Nanobody recognition of a bacterioferritin-associated ferredoxin

The starting nanobody sits across a helical patch and neighbouring loops of its target, the bacterioferritin-associated ferredoxin of Chitinivorax. All structures and binding effects described here are computed, not measured.

Target sequence: MSVLIIDRCVCRQRTFAELLQVALEWDGDVDCVMLLTGAGLQCGRCRPWLRQALQQRVPEIVVDLAGQRDATVLVAHFSNPSSTP

Starting nanobody: QVQLQESGGGLVQAGGSLRLSCAASGRTSSIVMMGWFRQAPGKEREFVAAIKVSSGSTKYVDSVKGRFTISRDNSKNTVYLEMNSLKPEDTAVYYCGALWLGKYGGIDSDGEIYWGQGTQVTVSS

Predicted starting complex, target first:
């Protein structure tokens, strides 16, 4: 598996698409979105890609697993339907 | 590891002004944003205003724009809320919140919102 699509903060059950709607009201400010919603805070695993998605105004980030530390952990966290926060 | 202490609440007549303060202590170097929320009896807590530590940029809920001003004293880790033209609808407990993000900012980094105990603002008509 060379590519992972990350489109949500699993620990807070928030999709990047819905967080983008919040961000539109707040000038794309990721910190403001996190303060308002709690996204990216509990476990923090989504936070780097949440920042990127909100800055780039896209509902998902395509991650090349070849360049990632802990690729196995990322796949388990983001791809496993039974993996809840 | 972060403590927030609000002050400045009280009773004021409609049209009046108050200034709230929130002093942060403890592990404050990882605070990235501070803000004010308020909660009236029987209502959910609502966002009022926030200021970003790095840039000083500010955000406000529409109902307070033009009346409230958030600011920060960088040297004291203290944020202020200047409240002018107060209305009875502004009556609430005001809470200071601080967004704290761990040093690494990555997959395993911690993040939390720290809250003060609140200060009562009452606006009489």
């Amino acid at each position: 598996m060379s590519v992972l699509i990350i489109d949500r903060c699993v620990c807070r059950q928030r999709t990047f698409a819905e967080l983008l709607q919040v961000a539109l009201e707040w000038d794309g400010d990721v910190d403001c979105v996190m303060l308002l919603t709690g996204a990216g805070l509990q476990c923090g695993r989504c936070r780097p890609w949440l920042r990127q998605a909100l800055q780039q105004r896209v509902p998902e980030i395509v991650v090349d697993l070849a360049g990632q530390r802990d690729a196995t952990v990322l796949v388990a966290h983001f791809s496993n339907p039974s993996s809840t926060p | 590891q972060v403590q927030l202490q609000e002050s400045g609440g009280g009773l004021v007549q409609a049209g009046g002004s108050l200034r709230l303060s929130c002093a942060a202590s403890g592990r404050t170097s990882s605070i990235v944003m501070m803000g004010w929320f308020r909660q009236a009896p029987g209502k959910e807590r609502e966002f009022v205003a926030a200021i970003k530590v790095s840039s000083g940029s500010t955000k406000y809920v529409d109902s307070v724009k033009g009346r409230f001003t958030i600011s920060r004293d960088n040297s004291k880790n203290t944020v202020y809320l200047e409240m002018n033209s107060l209305k009875p609808e502004d009556t609430a407990v005001y809470y200071c919140g601080a967004l704290w993000l761990g040093k690494y900012g990555g997959i395993d980094s911690d993040g939390e919102i720290y809250w003060g105990q609140g200060t009562q603002v009452t606006v009489s008509s």

Binder M33, F37, F47, L99 and I113 cover a largely nonpolar surface made of target W26, C32, M34, L35, L36 and L41. Charges flank this core. In the binder's CDR2, K52 pairs with target D29 and D31, and K59 with target D29, while D108 in CDR3 pairs with target R45. Substitutions are always in the binder, and each variant is built on and compared with the current lead, initially this design.

L101M + G111E changes two CDR3 residues: L101 rests on target R47, and G111 grazes target L41 and R47. The variant is predicted to impair binding severely. It has no reliable pose, so contacts cannot explain the loss.

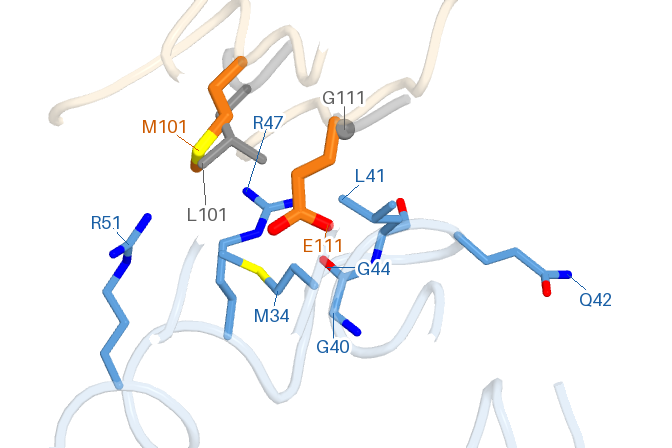
L101M + G111E is laid onto the earlier pose near target L41 and R47, with old side chains gray, new ones orange and target residues blue. Only one of the repeated predictions is pictured each time, with dashes for its possible hydrogen bonds; the text counts only contacts that most of the models share.

In S57D + I113T, binder S57 has no steady partner, whereas I113 lies against target L35 and L41. Binding is predicted to be greatly impaired, and the pose is uncertain. A smaller, polar threonine may cover those leucines poorly.

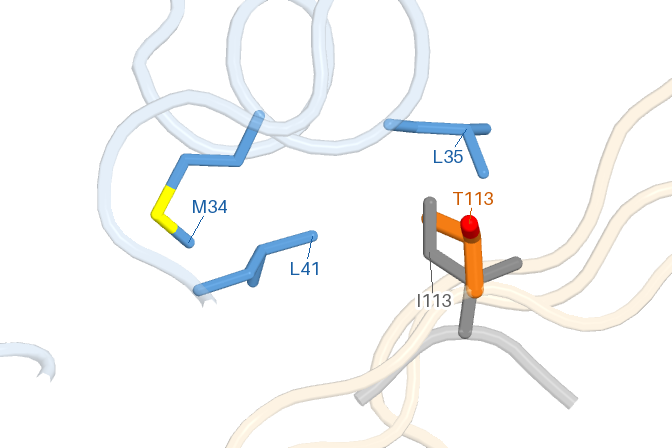
I113T is shown beside target M34, L35 and L41.

V32I + L101F enlarges a CDR1 valine that brushes target D31 and the leucine on target R47. The pair is predicted to impair binding. I32 packs against target D31 and F101 spans target M34, L41 and R47, but binder I107 leaves target R45 and L74, which may offset the gains.

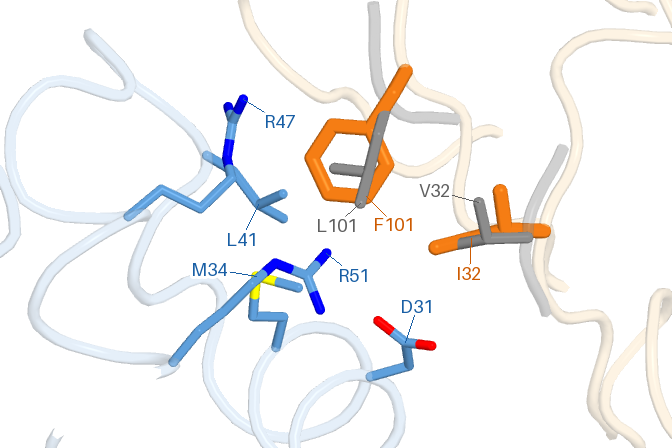
V32I + L101F is shown with target D31, M34, L41 and R47.

K52R + L101F + E112Y alters the lysine bridging target D29 and D31, the leucine on target R47, and a CDR3 glutamate skimming target L41. It is predicted to improve binding and becomes the current lead. R52 keeps both salt bridges, Y112 meets target Q42, and the backbone of binder S109 bonds to target R47. F101 makes the same contacts as in the preceding variant, so the difference probably lies with R52, Y112 or the retained V32.

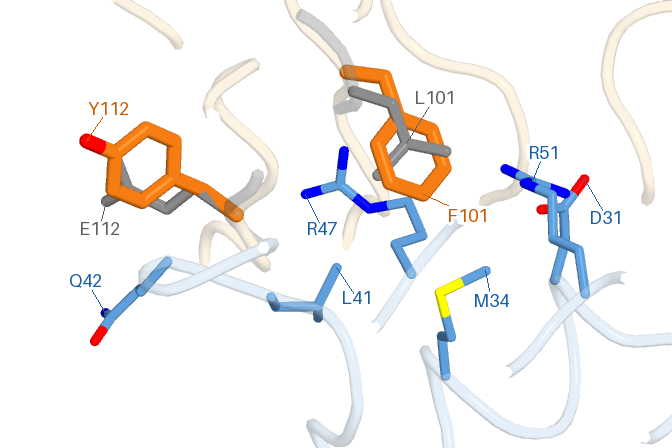
L101F and E112Y are shown with target M34, L41, Q42 and R47.

M33S + F101S + Y112W replaces the CDR1 methionine on target D31, C32 and L35, the ring across target M34, L41 and R47, and the tyrosine on target Q42. It is predicted to impair binding sharply. No dependable pose remains, plausibly because two serines leave much nonpolar surface uncovered.

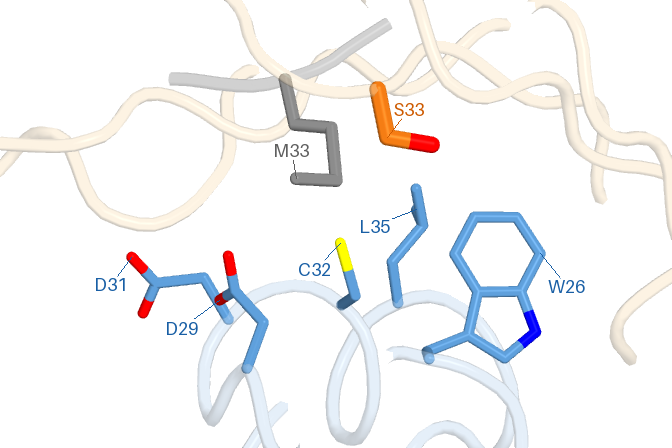
M33S is shown near target D31, C32 and L35.

M33R + I107V + S109N changes that same methionine, an isoleucine now just reaching target P48, and the serine bonded to target R47. A large impairment is predicted, with no settled pose. Arginine may fit badly against target C32 and L35 despite the nearby acids.

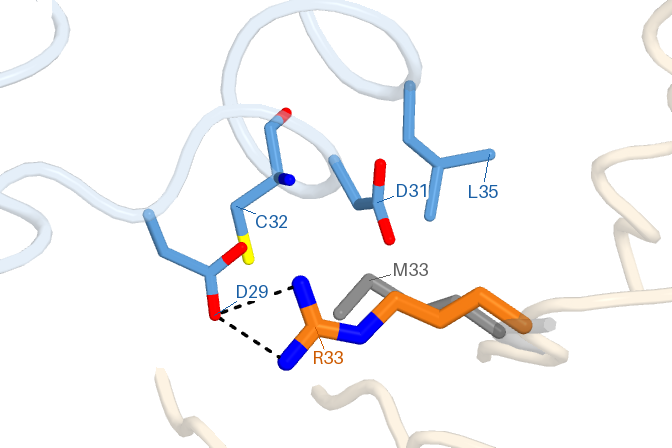
M33R is shown with target D29, D31, C32 and L35.

S109F + Y112W puts larger side chains at the contacts with target R47 and Q42. Predicted binding is essentially unchanged, and the lead stays. W112 still meets target Q42, and F109 keeps the backbone hydrogen bond, which needs no serine hydroxyl.

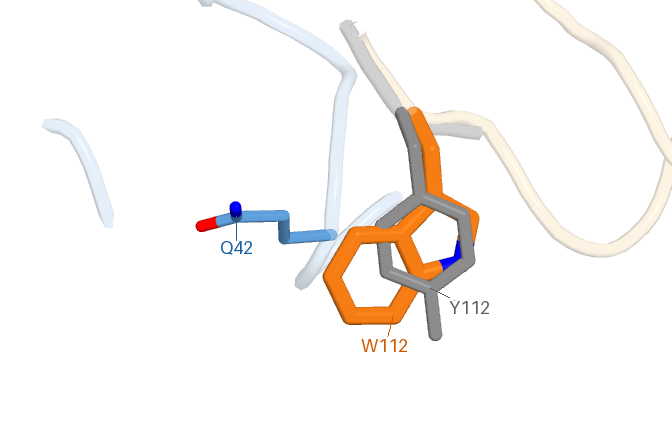
Y112W is shown beside target Q42.

L99F + I113M alters two CDR3 residues on target L35 and L41, with L99 also touching target D31. The pair is predicted to impair binding heavily. No trustworthy pose emerges, suggesting that shape matters here as well as hydrophobicity.

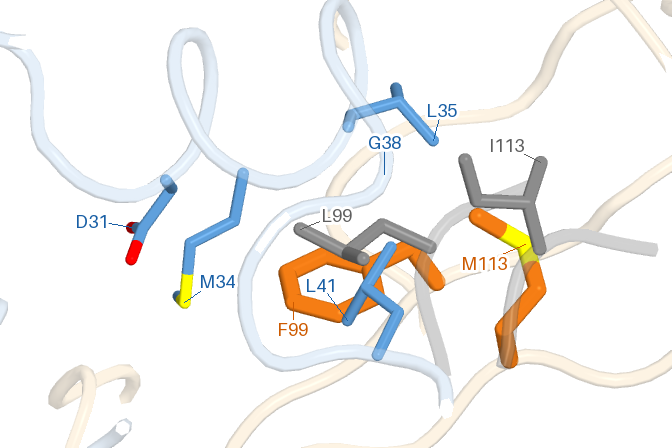
L99F + I113M is shown with target D31, L35 and L41.

In K103Y + D108E, both in CDR3, the lysine has no steady contact and the aspartate now only grazes target R45. The variant is predicted to improve binding, and both substitutions enter the current lead. E108 forms salt bridges with target R47 and R51, while Y103 finds no lasting partner. Glutamate's extra reach is the likelier cause, though it is not tested alone.

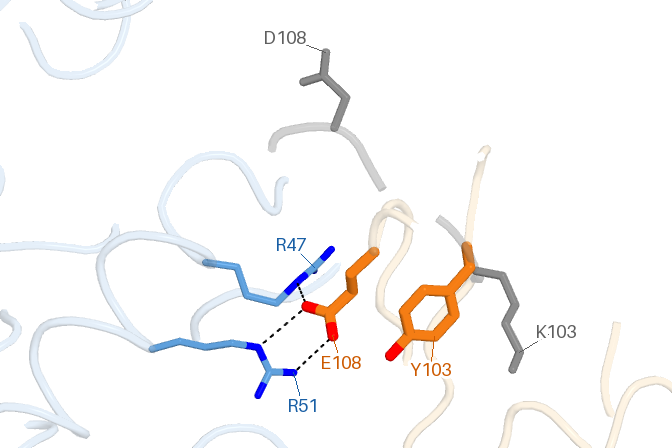
K103Y + D108E is shown with target R47 and R51, the old binder laid onto the new pose.

F101L + S109V + Y112W changes the ring on target M34, L41 and R47, the serine bonded to target R47, and a tyrosine now skimming target L41. Predicted binding holds level, and the lead is retained. L101 makes only glancing contacts, but V109 keeps the backbone bond, W112 meets target Q42 and binder F37 gains target L36, perhaps in compensation.

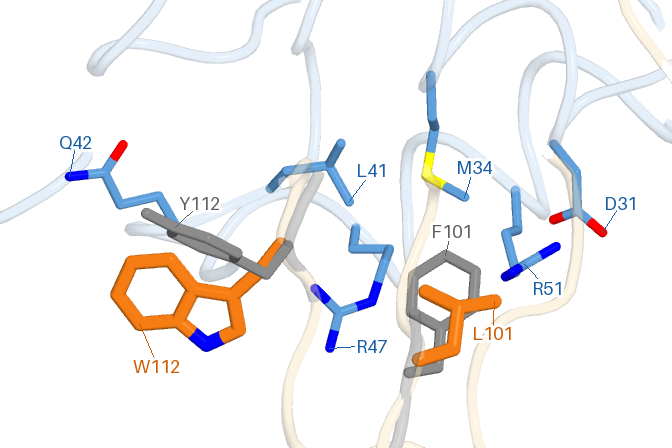
F101L and Y112W are shown with target M34, L41, Q42 and R47.

L99F + D110S replaces the leucine on target D31 and L41 and an aspartate at the fringe of target R47. It is predicted to impair binding greatly. F99 adds target M34 and L35, yet binder K59 loses its salt bridge to target D29 and F101 leaves target L41. Both variants carrying F99 fare poorly, so the ring may displace its neighbours.

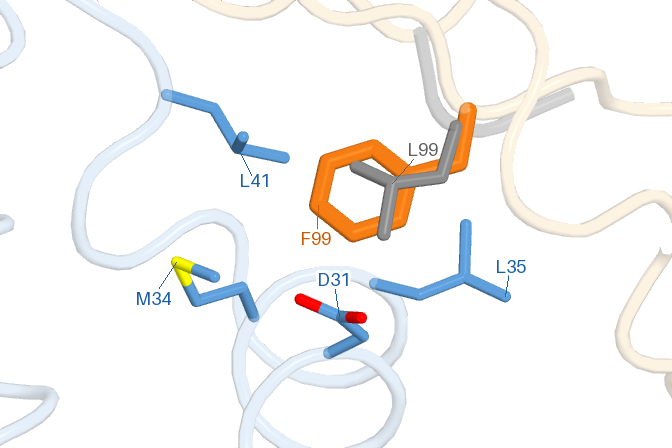
L99F is shown among target D31, M34, L35 and L41.

V32T + Y112S changes residues in light contact with target D31 and L41, respectively. Little change in binding is predicted, and neither substitution is kept. T32 hydrogen-bonds to target D31 as binder M33 loses its packing there, possibly an even trade. Position 112 appears not to need a ring.

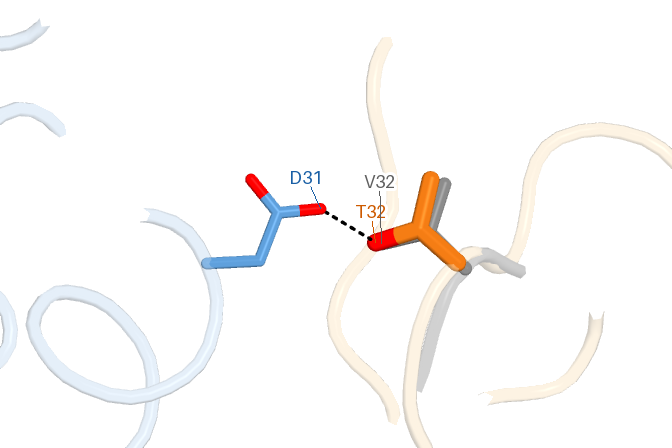
V32T is shown beside target D31.

E108K + G111Y + I113L reverses the charge facing target R47 and R51, enlarges the glycine near target L41 and R47, and reshapes the contact with target L35 and L41. Binding is predicted to be severely impaired. K108 and Y111 both engage target D31, L113 loses target L35, and binder K59 parts from target D29. The new contacts apparently cannot replace the original salt bridges on both flanks.

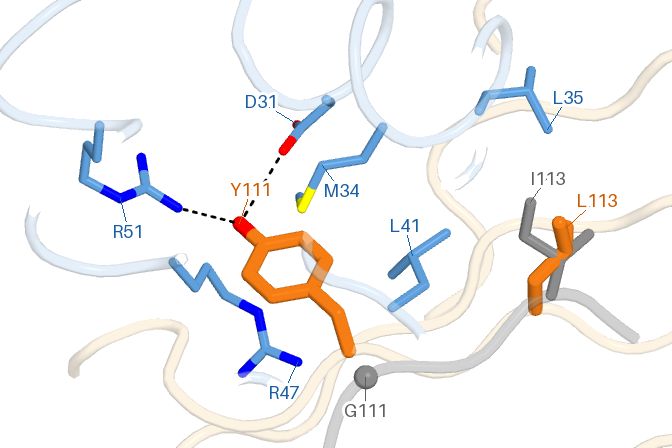
G111Y and I113L are shown with target D31, M34, L35, L41 and R47.

F101Y + G111D + Y112R adds a hydroxyl to the ring on target M34, L41 and R47, and charges two residues bordering target L41. It is predicted to impair binding strongly. Y101 bonds to target D31 and R51, and D111 pairs with target R47, while binder E108 shifts to target R45 and K59 loses its bridge to target D29. The added polar groups may compete with established pairings.

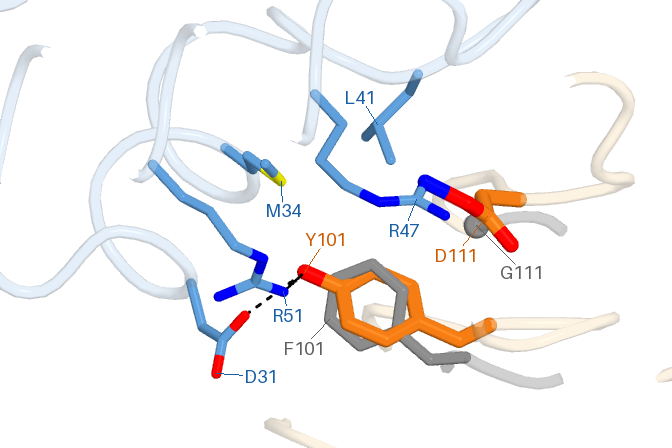
F101Y and G111D are shown with target D31, M34, R47 and R51.

R52Y + F101L replaces the arginine bridging target D29 and D31 and the same phenylalanine. This is predicted to impair binding. Y52 hydrogen-bonds to target D29 but cannot form salt bridges, and L101 loses target L41. Since F101L is tolerated in an earlier combination, the missing positive charge is the likelier cause.

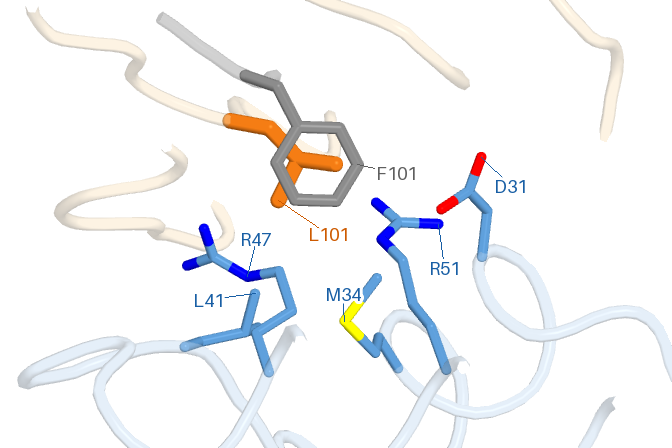
F101L is shown with target M34, L41 and R47.

M33Y + M34T changes two binder methionines in CDR1, the first on target D31, C32 and L35, the second without a steady contact. The variant is predicted to improve binding and becomes the current lead. Y33 preserves that packing and hydrogen-bonds to target D29, while binder F37 gains target L36 and L99 regains target L35. Tyrosine seems suited to this boundary between nonpolar and acidic surface, although T34, still off the interface, could help indirectly.

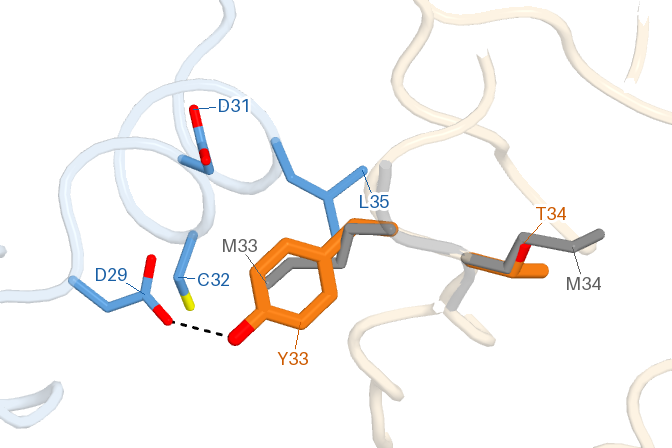
M33Y + M34T is shown with target D29, D31, C32 and L35.

Y33H + G111Q replaces that tyrosine and a glycine whose backbone now bonds to the backbone of target Q42. It is predicted to impair binding sharply, leaving no reliable pose. Histidine may cover too little surface, or the CDR3 loop may need glycine's flexibility.

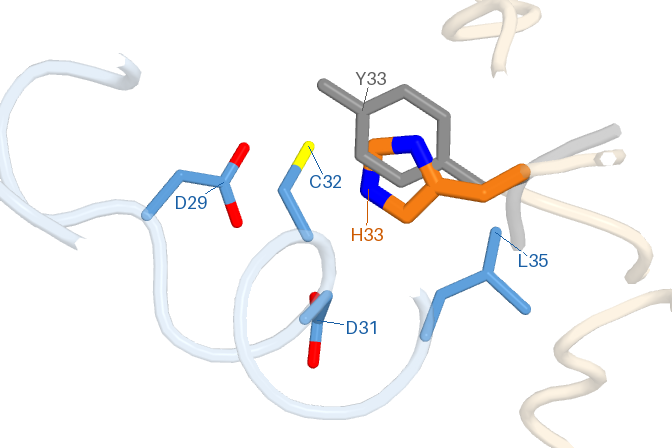
Y33H is shown near target D29, D31, C32 and L35.

R52S + L99E + F101Y alters the arginine on target D29 and D31, the leucine on target D31, L35 and L41, and the ring on target M34, L41 and R47. A severe impairment is predicted, and the binder cannot be placed with confidence. Removing a positive charge and adding a negative one near target D31 probably creates repulsion.

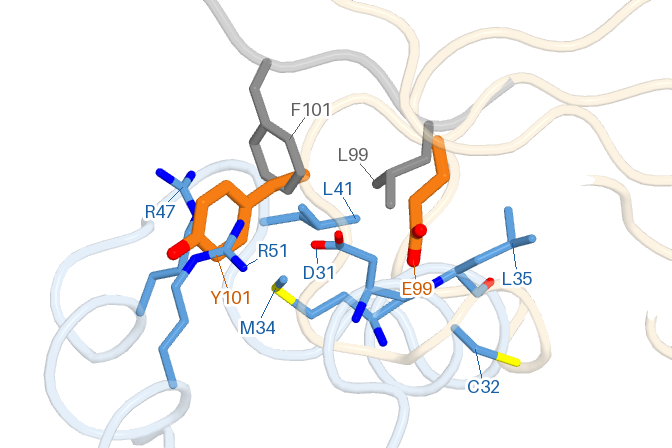
L99E and F101Y are laid onto the earlier pose near target D31, M34, L35, L41 and R47.

Y33M + K59M + S109Q changes the tyrosine bonded to target D29, a lysine now bridging target D27 and D29, and the serine at target R47. It is predicted to impair binding. Both methionines keep nonpolar contacts and Q109 keeps the backbone bond, so the lost bonds to the target's aspartates are the likely cost.

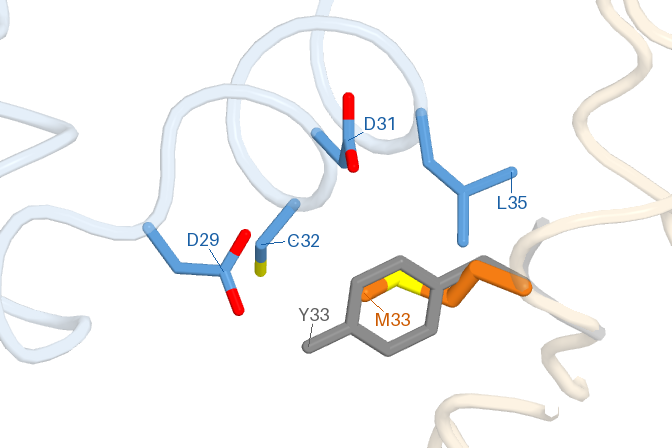
Y33M is shown with target D29, D31, C32 and L35.

The best design carries M33Y + M34T + K52R + L101F + K103Y + D108E + E112Y. It is predicted to bind far better than the start, with a confidently modelled interface.

Final nanobody: QVQLQESGGGLVQAGGSLRLSCAASGRTSSIVYTGWFRQAPGKEREFVAAIRVSSGSTKYVDSVKGRFTISRDNSKNTVYLEMNSLKPEDTAVYYCGALWFGYYGGIESDGYIYWGQGTQVTVSS

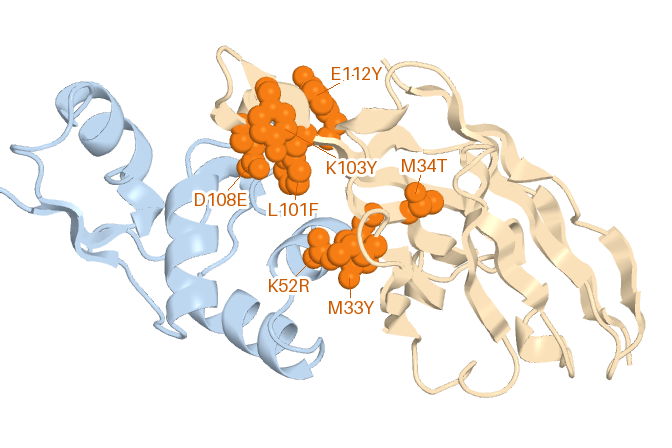
The final complex shows the target in pale blue and the binder in pale orange, with substituted side chains as orange spheres.

The predictions favor a closely fitted nonpolar core between oppositely charged flanks. Binder F37, F47, L99 and I113 cover target W26, L35, L36 and L41, and F101 extends the cover to target M34 and R47. The target's D27, D29 and D31 are best met by positive R52 and K59, with Y33 supplying both packing and a hydrogen bond. Target R47 and R51 favor glutamate at binder position 108.

Binder positions 109 and 112 accept varied side chains. Although the evidence comes from combined substitutions, the predictions argue against small or charged residues at 33, an aromatic or acid at 99, replacing G111 or I113, and gaining contacts at the expense of the flanking salt bridges.